Engineer: An arginine sits close to two glutamates on a helical face of our target, an archaeal RNase H type-1 domain-containing protein.

The target sequence is: MVVYVDGLCEPVNPGGTATYGYVVRNDAGRDIARKSGVVGKGTGMSNNVAEYAALCEALRYLIREKMTLLPVEIRSDSRLLVNQMKGEWKFHKGLYAQEYKEAKGLTSQFERVKFRWIPREENKEADALSREAYFAATKKSGRV

The starting nanobody is: EVQLVESGGGLVQAGGSLRLSCVASGIKIERHRMAWYRQPPGNERDWVATITSESATYADSVKGRFTVSRDNAKNTLYLQMNSLEPEDTATYYCWDRQRRIWGQGTLVTVSS

This is the structural model for those sequences.
């Protein structure tokens, strides 16, 4: 299984509207799942909150679908997320503390999870999903 | 004013059960991502369980023993804790992701 995750927080970071997107593909390259959603708005939201929320949402999907025994590769364009989840960077503090702790707890339930950094240009589908959630969340507010 | 208020903590013998409640006011928690965290004495606040509109997920240390649920009519989140162990001793906090607010916490002490 290969999983692409992405999050955004706009128009300001921190404090904007945080959204997520993820894509799950099997080893044959077929889409198993695609999802997006809103993390939250305003105080306490950041791009790192959104990135880690995307990871948590994807991991929860895989647990719900009973895919924890399969090898999973998580792809993210966030060096912070990838290096922290690989154990190469320590977590000290941040707005994303809760999402980070949840992600660590969820990951421990998998037989094999690998994290791979990818350039933003290779994460367009997860990015598009997070942007779809963002535009849907802000259209009805009348923001002009 | 938005508020989360936990209750139901207390002293219980190992192997016992407790049910924690988290009553929300000023918001409707229906379809919110809600979570339980716990802070053991002298330690950091750690993730216990998350509930969404679609599923509930659990930390390995509590899986099979704890169940998170909600009652939308009462605007209340629950944590059913069974087969309690001394390592479950902590202050338990309710958390709403969308509003990023905490309750005050409720202390659970599990004696051996």
């Amino acid at each position: 299984m290969v999983v692409y995750v992405d999050g955004l927080c706009e128009p300001v970071n921190p404090g904007g509207t945080a959204t997520y997107g993820y894509v799950v593909r099997n080893d044959a390259g077929r889409d198993i799942a695609r999802k997006s959603g809103v993390v939250g708005k305003g105080t306490g939201m950041s791009n790192n909150v959104a990135e880690y929320a995307a990871l948590c949402e994807a991991l929860r999907y895989l647990i719900r679908e009973k895919m924890t025994l399969l090898p999973v590769e998580i792809r993210s364009d966030s060096r912070l997320l990838v290096n922290q989840m690989k154990g190469e960077w320590k977590f000290h503090k941040g707005l994303y503390a809760q999402e980070y702790k949840e992600a660590k707890g969820l990951t421990s339930q998998f037989e094999r999870v690998k994290f791979r950094w990818i350039p933003r240009e290779e994460n367009k589908e997860a990015d598009a999903l997070s942007r779809e959630a963002y535009f849907a969340a802000t259209k009805k507010s009348g923001r002009v | 004013e938005v508020q989360l208020v936990e209750s139901g903590g207390g002293l219980v013998q190992a192997g016992g059960s407790l049910r924690l409640s988290c009553v929300a006011s000023g918001i409707k928690i229906e379809r919110h991502r809600m979570a339980w965290y716990r802070q053991p004495p002298g330690n950091e606040r750690d993730w216990v369980a998350t509930i969404t509109s679609e599923s509930a997920t659990y930390a390995d240390s509590v899986k099979g023993r704890f169940t998170v649920s909600r009652d939308n009519a009462k605007n209340t989140l629950y944590l059913q804790m069974n087969s309690l162990e001394p390592e479950d001793t902590a202050t338990y906090y309710c958390w709403d992701r969308q509003r990023r607010i905490w309750g005050q916490g409720t202390l659970v002490t599990v004696s051996s």

Analyst: That is target R60, near E57 and E102, so a binder meets both charges in one patch. Every structure here is modelled, and every binding effect is computed from those models rather than measured. Numbering runs sequentially along each chain, without an antibody scheme.

Engineer: The opening round swaps T52→E + A59→T in the binder's CDR2. T52 grazes target R60, and A59 grazes target Q109. What is the impact on binding?

Analyst: A large predicted gain, making this the running best. Binder S55 and T57 gain hydrogen bonds to target R60, which may outweigh placing E52 near the like-charged target E57 and losing links to target K35 and S108. Neither swap can be credited alone.

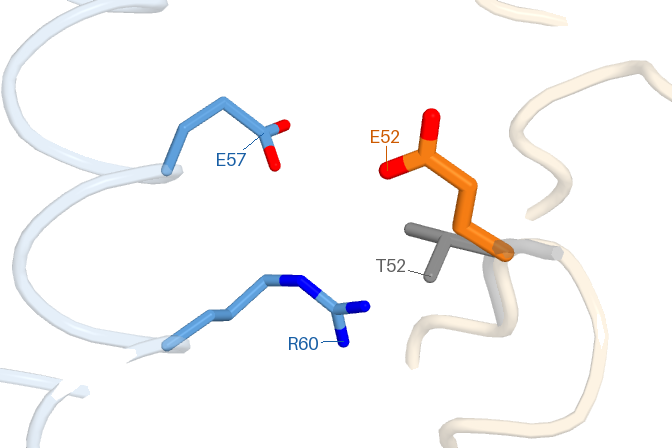
T52→E near target E57 and R60, with the old side chain gray, the new one orange and target residues blue. In every panel, a dashed line is a polar contact in that particular model; a bond that most other predictions lack is treated as absent in the text.

Engineer: Take R33→Y + E52→R + S55→F. Binder R33, in CDR1, forms salt bridges with target E57 and E102, E52 lies near that E57, and S55 hydrogen-bonds to target R60 and R64. Which binds more tightly, variant or running best?

Analyst: The running best, by a wide predicted margin. The variant cannot be placed reliably, so no contacts explain the drop.

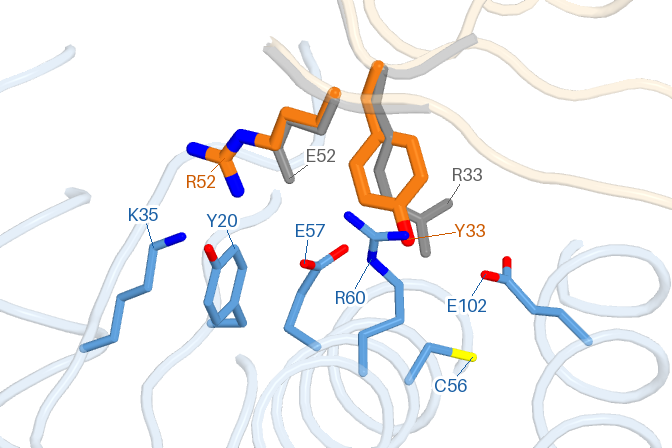
R33→Y + E52→R laid onto the earlier pose, near target K35, E57, R60 and E102.

Engineer: In E52→N + S55→E + R100→T, the same CDR2 pair changes alongside CDR3's R100, which lies against target G44, M45 and V49, bonds to L95's backbone and pairs with E99. Does the binder attach better?

Analyst: No, it is predicted to attach far less well. The pose shifts, N52 makes no lasting contact, E55 rests against target R64, and T100 keeps only target G44. Threonine probably lacks the reach and charge that served arginine there.

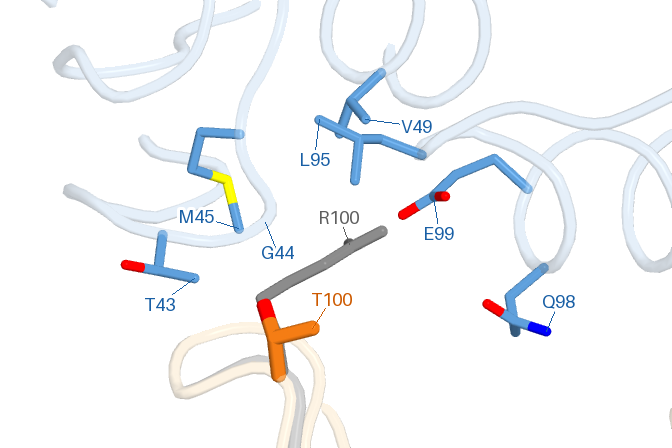
R100→T among target G44, M45, V49, L95 and E99.

Engineer: What is the effect of T50→V + Y58→R + R100→K? In CDR2, T50 hydrogen-bonds to target E102 and Y58's backbone to target Q109, while R100 pairs with target E99.

Analyst: Strongly negative in the prediction. No dependable pose emerges. Valine lacks threonine's hydroxyl, and lysine keeps the charge without arginine's broad hydrogen-bonding head, so either might contribute.

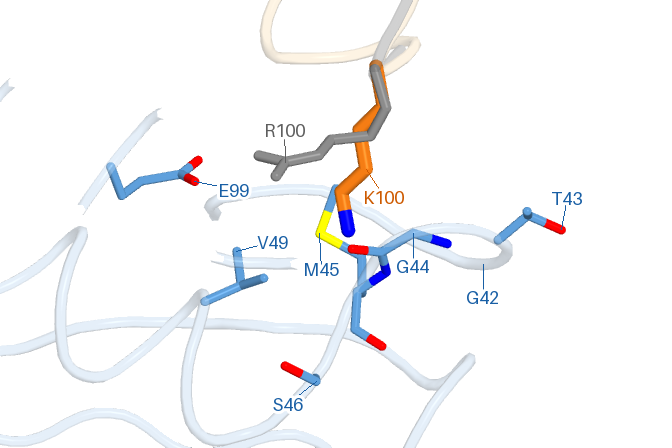
R100→K laid onto the earlier pose, near target G44, M45, V49 and E99.

Engineer: Compare R33→Y + E52→R + T59→A with the running best, where R33 bridges to target E57 and E102, E52 neighbors that E57, and T59 brushes target Q109. Which holds more tightly?

Analyst: The running best is predicted to, by far. In a shifted pose, Y33 hydrogen-bonds to target E102, while R52 and A59 have no steady partners. Arginine at 52 may be unwelcome near target R60, though the swaps are not separated.

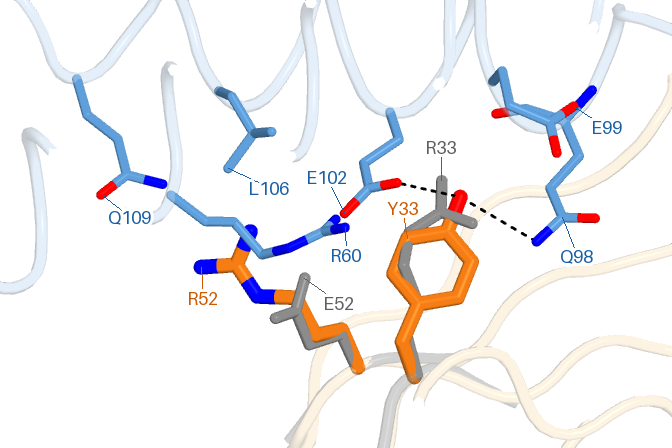
R33→Y + E52→R near target R60 and E102, with the old binder laid onto the new pose.

Engineer: R33→E + T50→S + Q98→E changes two binder partners of target E102, plus a CDR3 glutamine skimming target V39, G40, K41 and M45. Is attachment better?

Analyst: No, it is expected to be much weaker, and the placement is uncertain. A glutamate at 33 would plausibly be repelled by target E57 and E102.

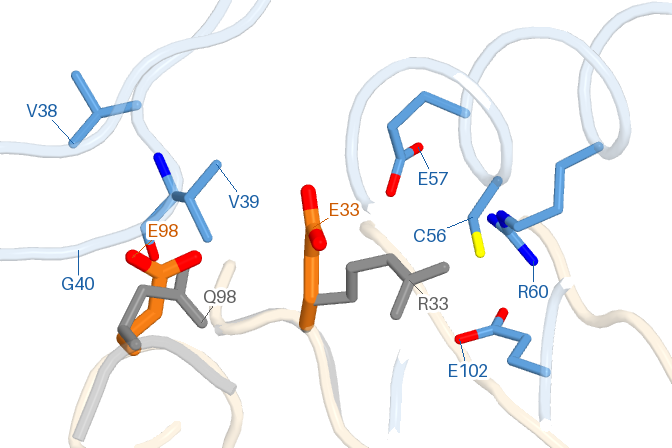
R33→E + Q98→E laid onto the earlier pose, near target V39, E57, R60 and E102.

Engineer: R33→Y + E52→R + R97→V alters the pair near target E57 along with CDR3's R97, which bridges to E57 and leans on target V39. How does binding respond?

Analyst: Very negatively, as modelled. The variant finds no convincing position. Valine cannot supply the salt bridge, and the charge reversal at 52 remains a suspect.

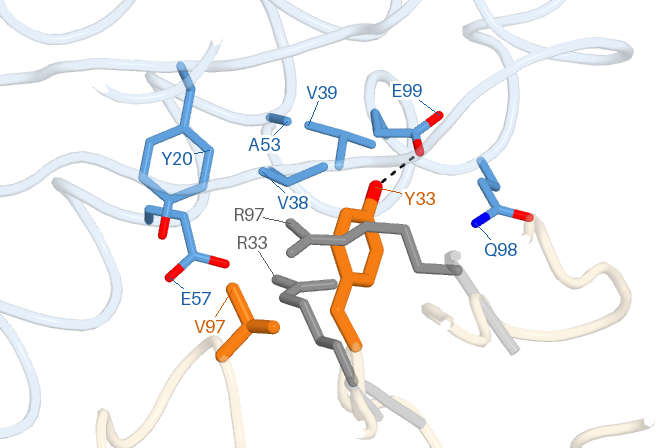
R33→Y + R97→V with target V39, A53, E57 and E99.

Engineer: Consider T59→N + W95→Y + R97→K. T59 brushes target Q109, CDR3's W95 rests on target Q98, and R97 meets target V39 and E57. Which design binds more tightly?

Analyst: The predictions strongly favor the running best. The variant's pose is unresolved, leaving the cause open, but preserving an aromatic ring and a positive charge is not enough here.

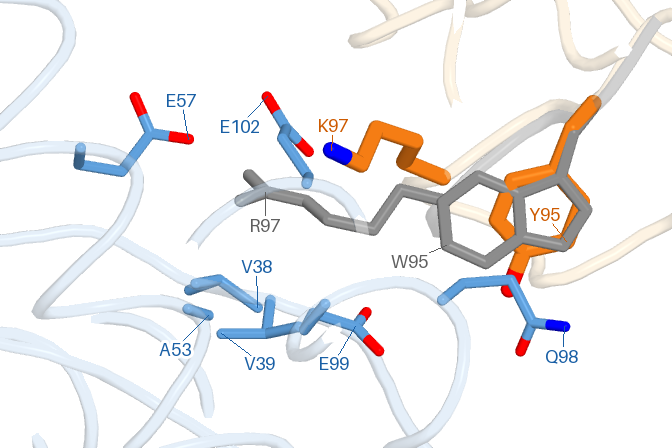
R97→K + W95→Y laid onto the earlier pose, near target V39, E57 and Q98.

Engineer: T59→I + W95→Y changes those same neighbors of target Q109 and Q98 while keeping binder R97. Does it attach better?

Analyst: No, far less well in the prediction. Both new residues keep the old contacts, and binder E52 gains a bridge to target R60. However, R97 leaves target V39 and E57 for E99 and E102. The smaller ring may let CDR3 rearrange unfavorably.

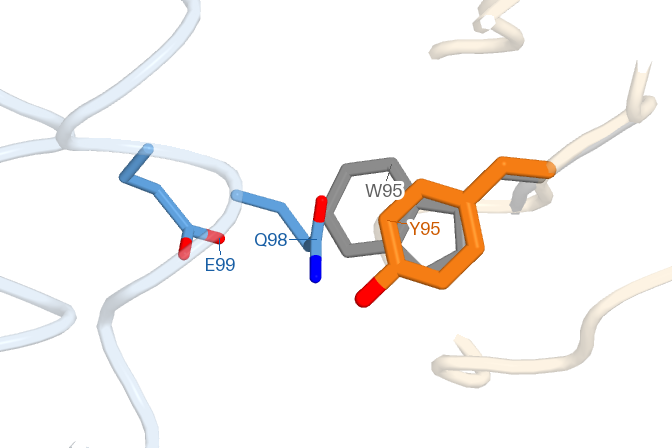
W95→Y beside target Q98 and E99.

Engineer: How would you describe S55→L + A56→V + R99→E? S55 hydrogen-bonds to target R60 and R64, A56 grazes that R60, and CDR3's R99 has no steady partner.

Analyst: The predicted impact is positive, and it becomes the running best. L55 keeps the backbone bond to target R60 and lies against both arginines, whose long hydrocarbon stems plausibly suit leucine. Binder T50 and D60 gain hydrogen bonds to target R60 and S108, respectively. The other swaps add no direct contacts but could still contribute.

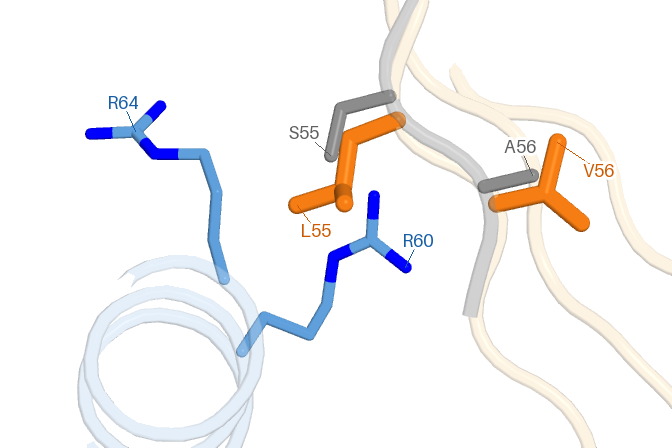
S55→L + A56→V beside target R60 and R64.

Engineer: Now E52→Y + Y58→W + R100→K, at positions facing target E57, Q109 and E99, respectively. Is the variant or the running best tighter?

Analyst: The running best, by a large computed margin. There is no trustworthy pose to inspect. Lysine at 100 again accompanies a drop, suggesting that charge alone is insufficient there.

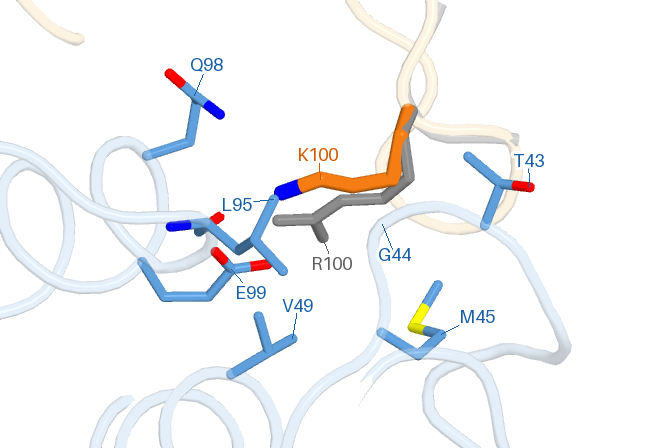
R100→K laid onto the earlier pose, near target M45, V49, L95 and E99.

Engineer: With E52→S + L55→F + Y58→G, the old residues sit near target E57, against R60 and R64, and bonded to Q109. Does attachment improve?

Analyst: No, it is predicted to fall sharply, with no settled placement. Y58 bonds through its backbone, but glycine could loosen that stretch of CDR2.

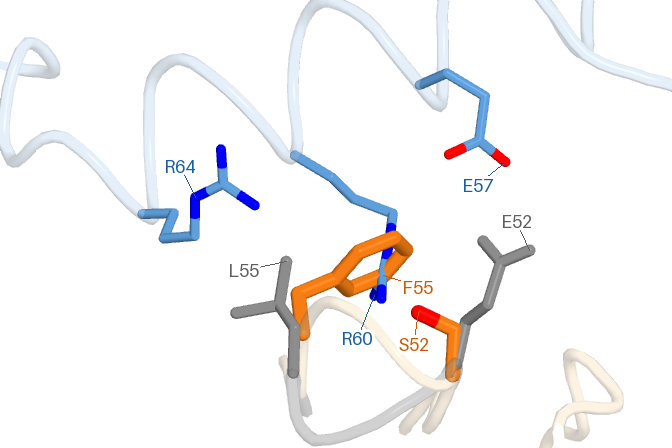
L55→F + E52→S laid onto the earlier pose, near target E57, R60 and R64.

Engineer: What impact does L55→E + R100→Y have? L55 covers target R60 and R64, and R100 reaches target M45, V49, L95 and E99.

Analyst: A heavily negative one is expected. The geometry is uncertain, but tyrosine cannot form a salt bridge with target E99, which may be part of the cost.

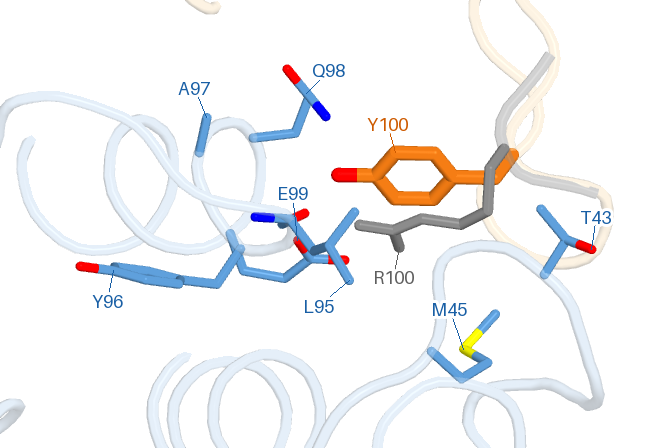
R100→Y laid onto the earlier pose, near target M45, L95 and E99.

Engineer: Compare T50→R + L55→E + R97→L with the running best. T50 touches target R60 and E102, L55 the two target arginines, and R97 target V39 and E57. Which binds more tightly?

Analyst: The running best is plainly ahead in the prediction. R50 bridges to target E57 and E102, and E55 to target R64. But R50 also sits near the positive target R60, binder R33 trades its bridges for target V38 and V39, and L97 makes only glancing contact. The new salt bridges seem largely to displace existing ones.

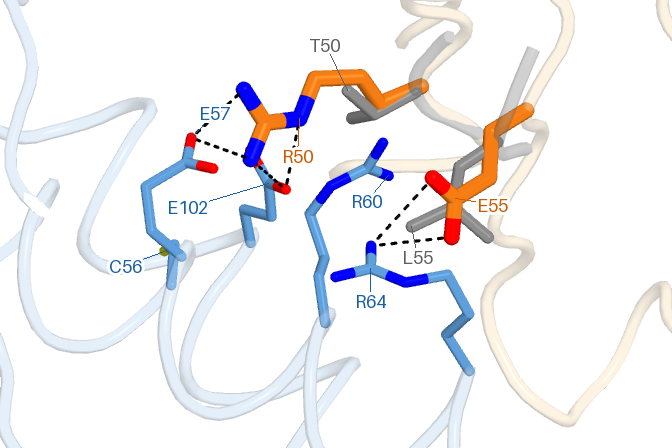
T50→R + L55→E with target E57, R60, R64 and E102.

Engineer: Take Y58→V + R97→K + R100→L. Y58's backbone bonds to target Q109, while R97 and R100 form salt bridges with target E57 and E99, respectively. Does the binder attach better?

Analyst: No, it is predicted to attach far less well. Without a reliable pose the cause stays open, though leucine at 100 could not keep the bridge to target E99.

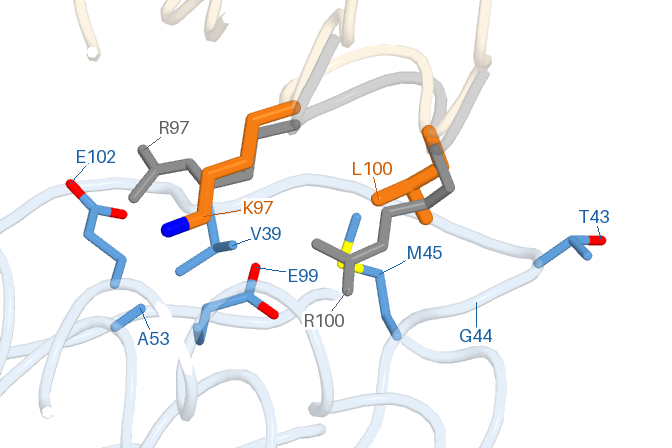
R100→L + R97→K laid onto the earlier pose, near target V39, M45, E99 and E102.

Engineer: In K28→I + R33→Y + S53→D, neither CDR1's K28 nor CDR2's S53 has a steady partner. R33 bridges to target E57 and E102, close to R60. How would you describe the impact?

Analyst: Positive in the prediction, and this becomes the running best. Y33 nestles against all three target residues and hydrogen-bonds to E102, while binder E52 gains a salt bridge with target K35. Tyrosine may fill this mixed patch without repelling R60. Its earlier losses all included E52→R. I28 and D53 make no lasting contacts, though indirect effects remain possible.

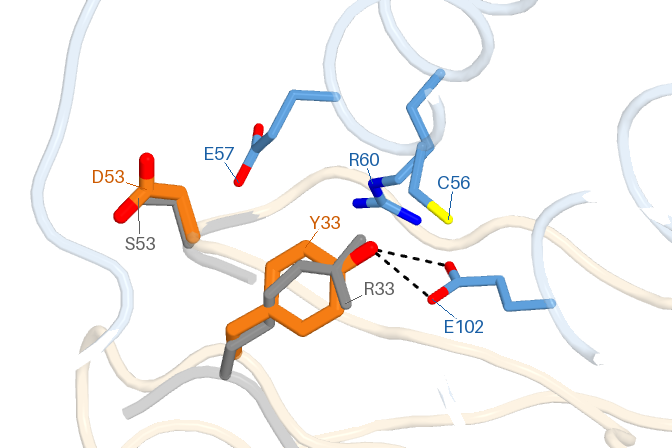
R33→Y + S53→D with target C56, E57, R60 and E102.

Engineer: Which design comes out best overall?

Analyst: That one, predicted to bind far better than the start, with a confidently modelled interface. It carries K28→I + R33→Y + T52→E + S53→D + S55→L + A56→V + A59→T + R99→E.

Its sequence is: EVQLVESGGGLVQAGGSLRLSCVASGIIIERHYMAWYRQPPGNERDWVATIEDELVTYTDSVKGRFTVSRDNAKNTLYLQMNSLEPEDTATYYCWDRQERIWGQGTLVTVSS

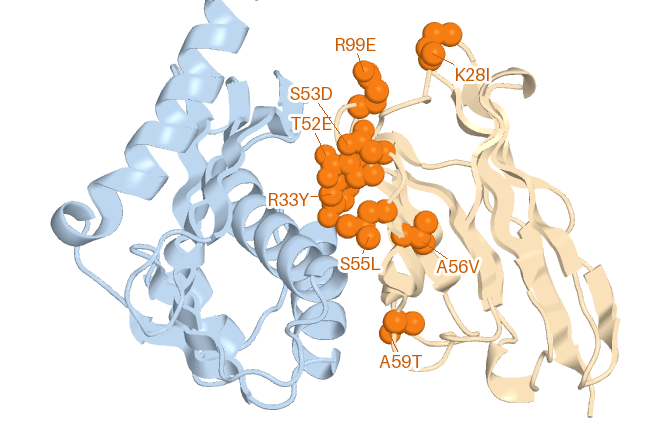
The final complex, with the target pale blue, the binder pale orange and the side chains that differ from the start as orange spheres.

Engineer: What does this target want from a binder?

Analyst: Around target E57, R60, R64 and E102, the predictions favor close packing and hydrogen bonds from uncharged residues: tyrosine at binder 33, threonines at 50 and 57, and leucine at 55. A glutamate at 52 reaches target K35. In CDR3, they favor tryptophan at 95 against target Q98, and arginines at 97 and 100 to pair with target E57 and E99. The framework carries much of the rest, with Y37 and W102 on target Q98, E44 on target K101, and W47 across target E102, G105 and L106.

The predictions argue against arginine at 52, glutamate at 33, phenylalanine or glutamate at 55, and replacing binder T50, Y58, W95, R97 or R100, even with similar side chains. Every round combines swaps, so these preferences are inferences from combinations.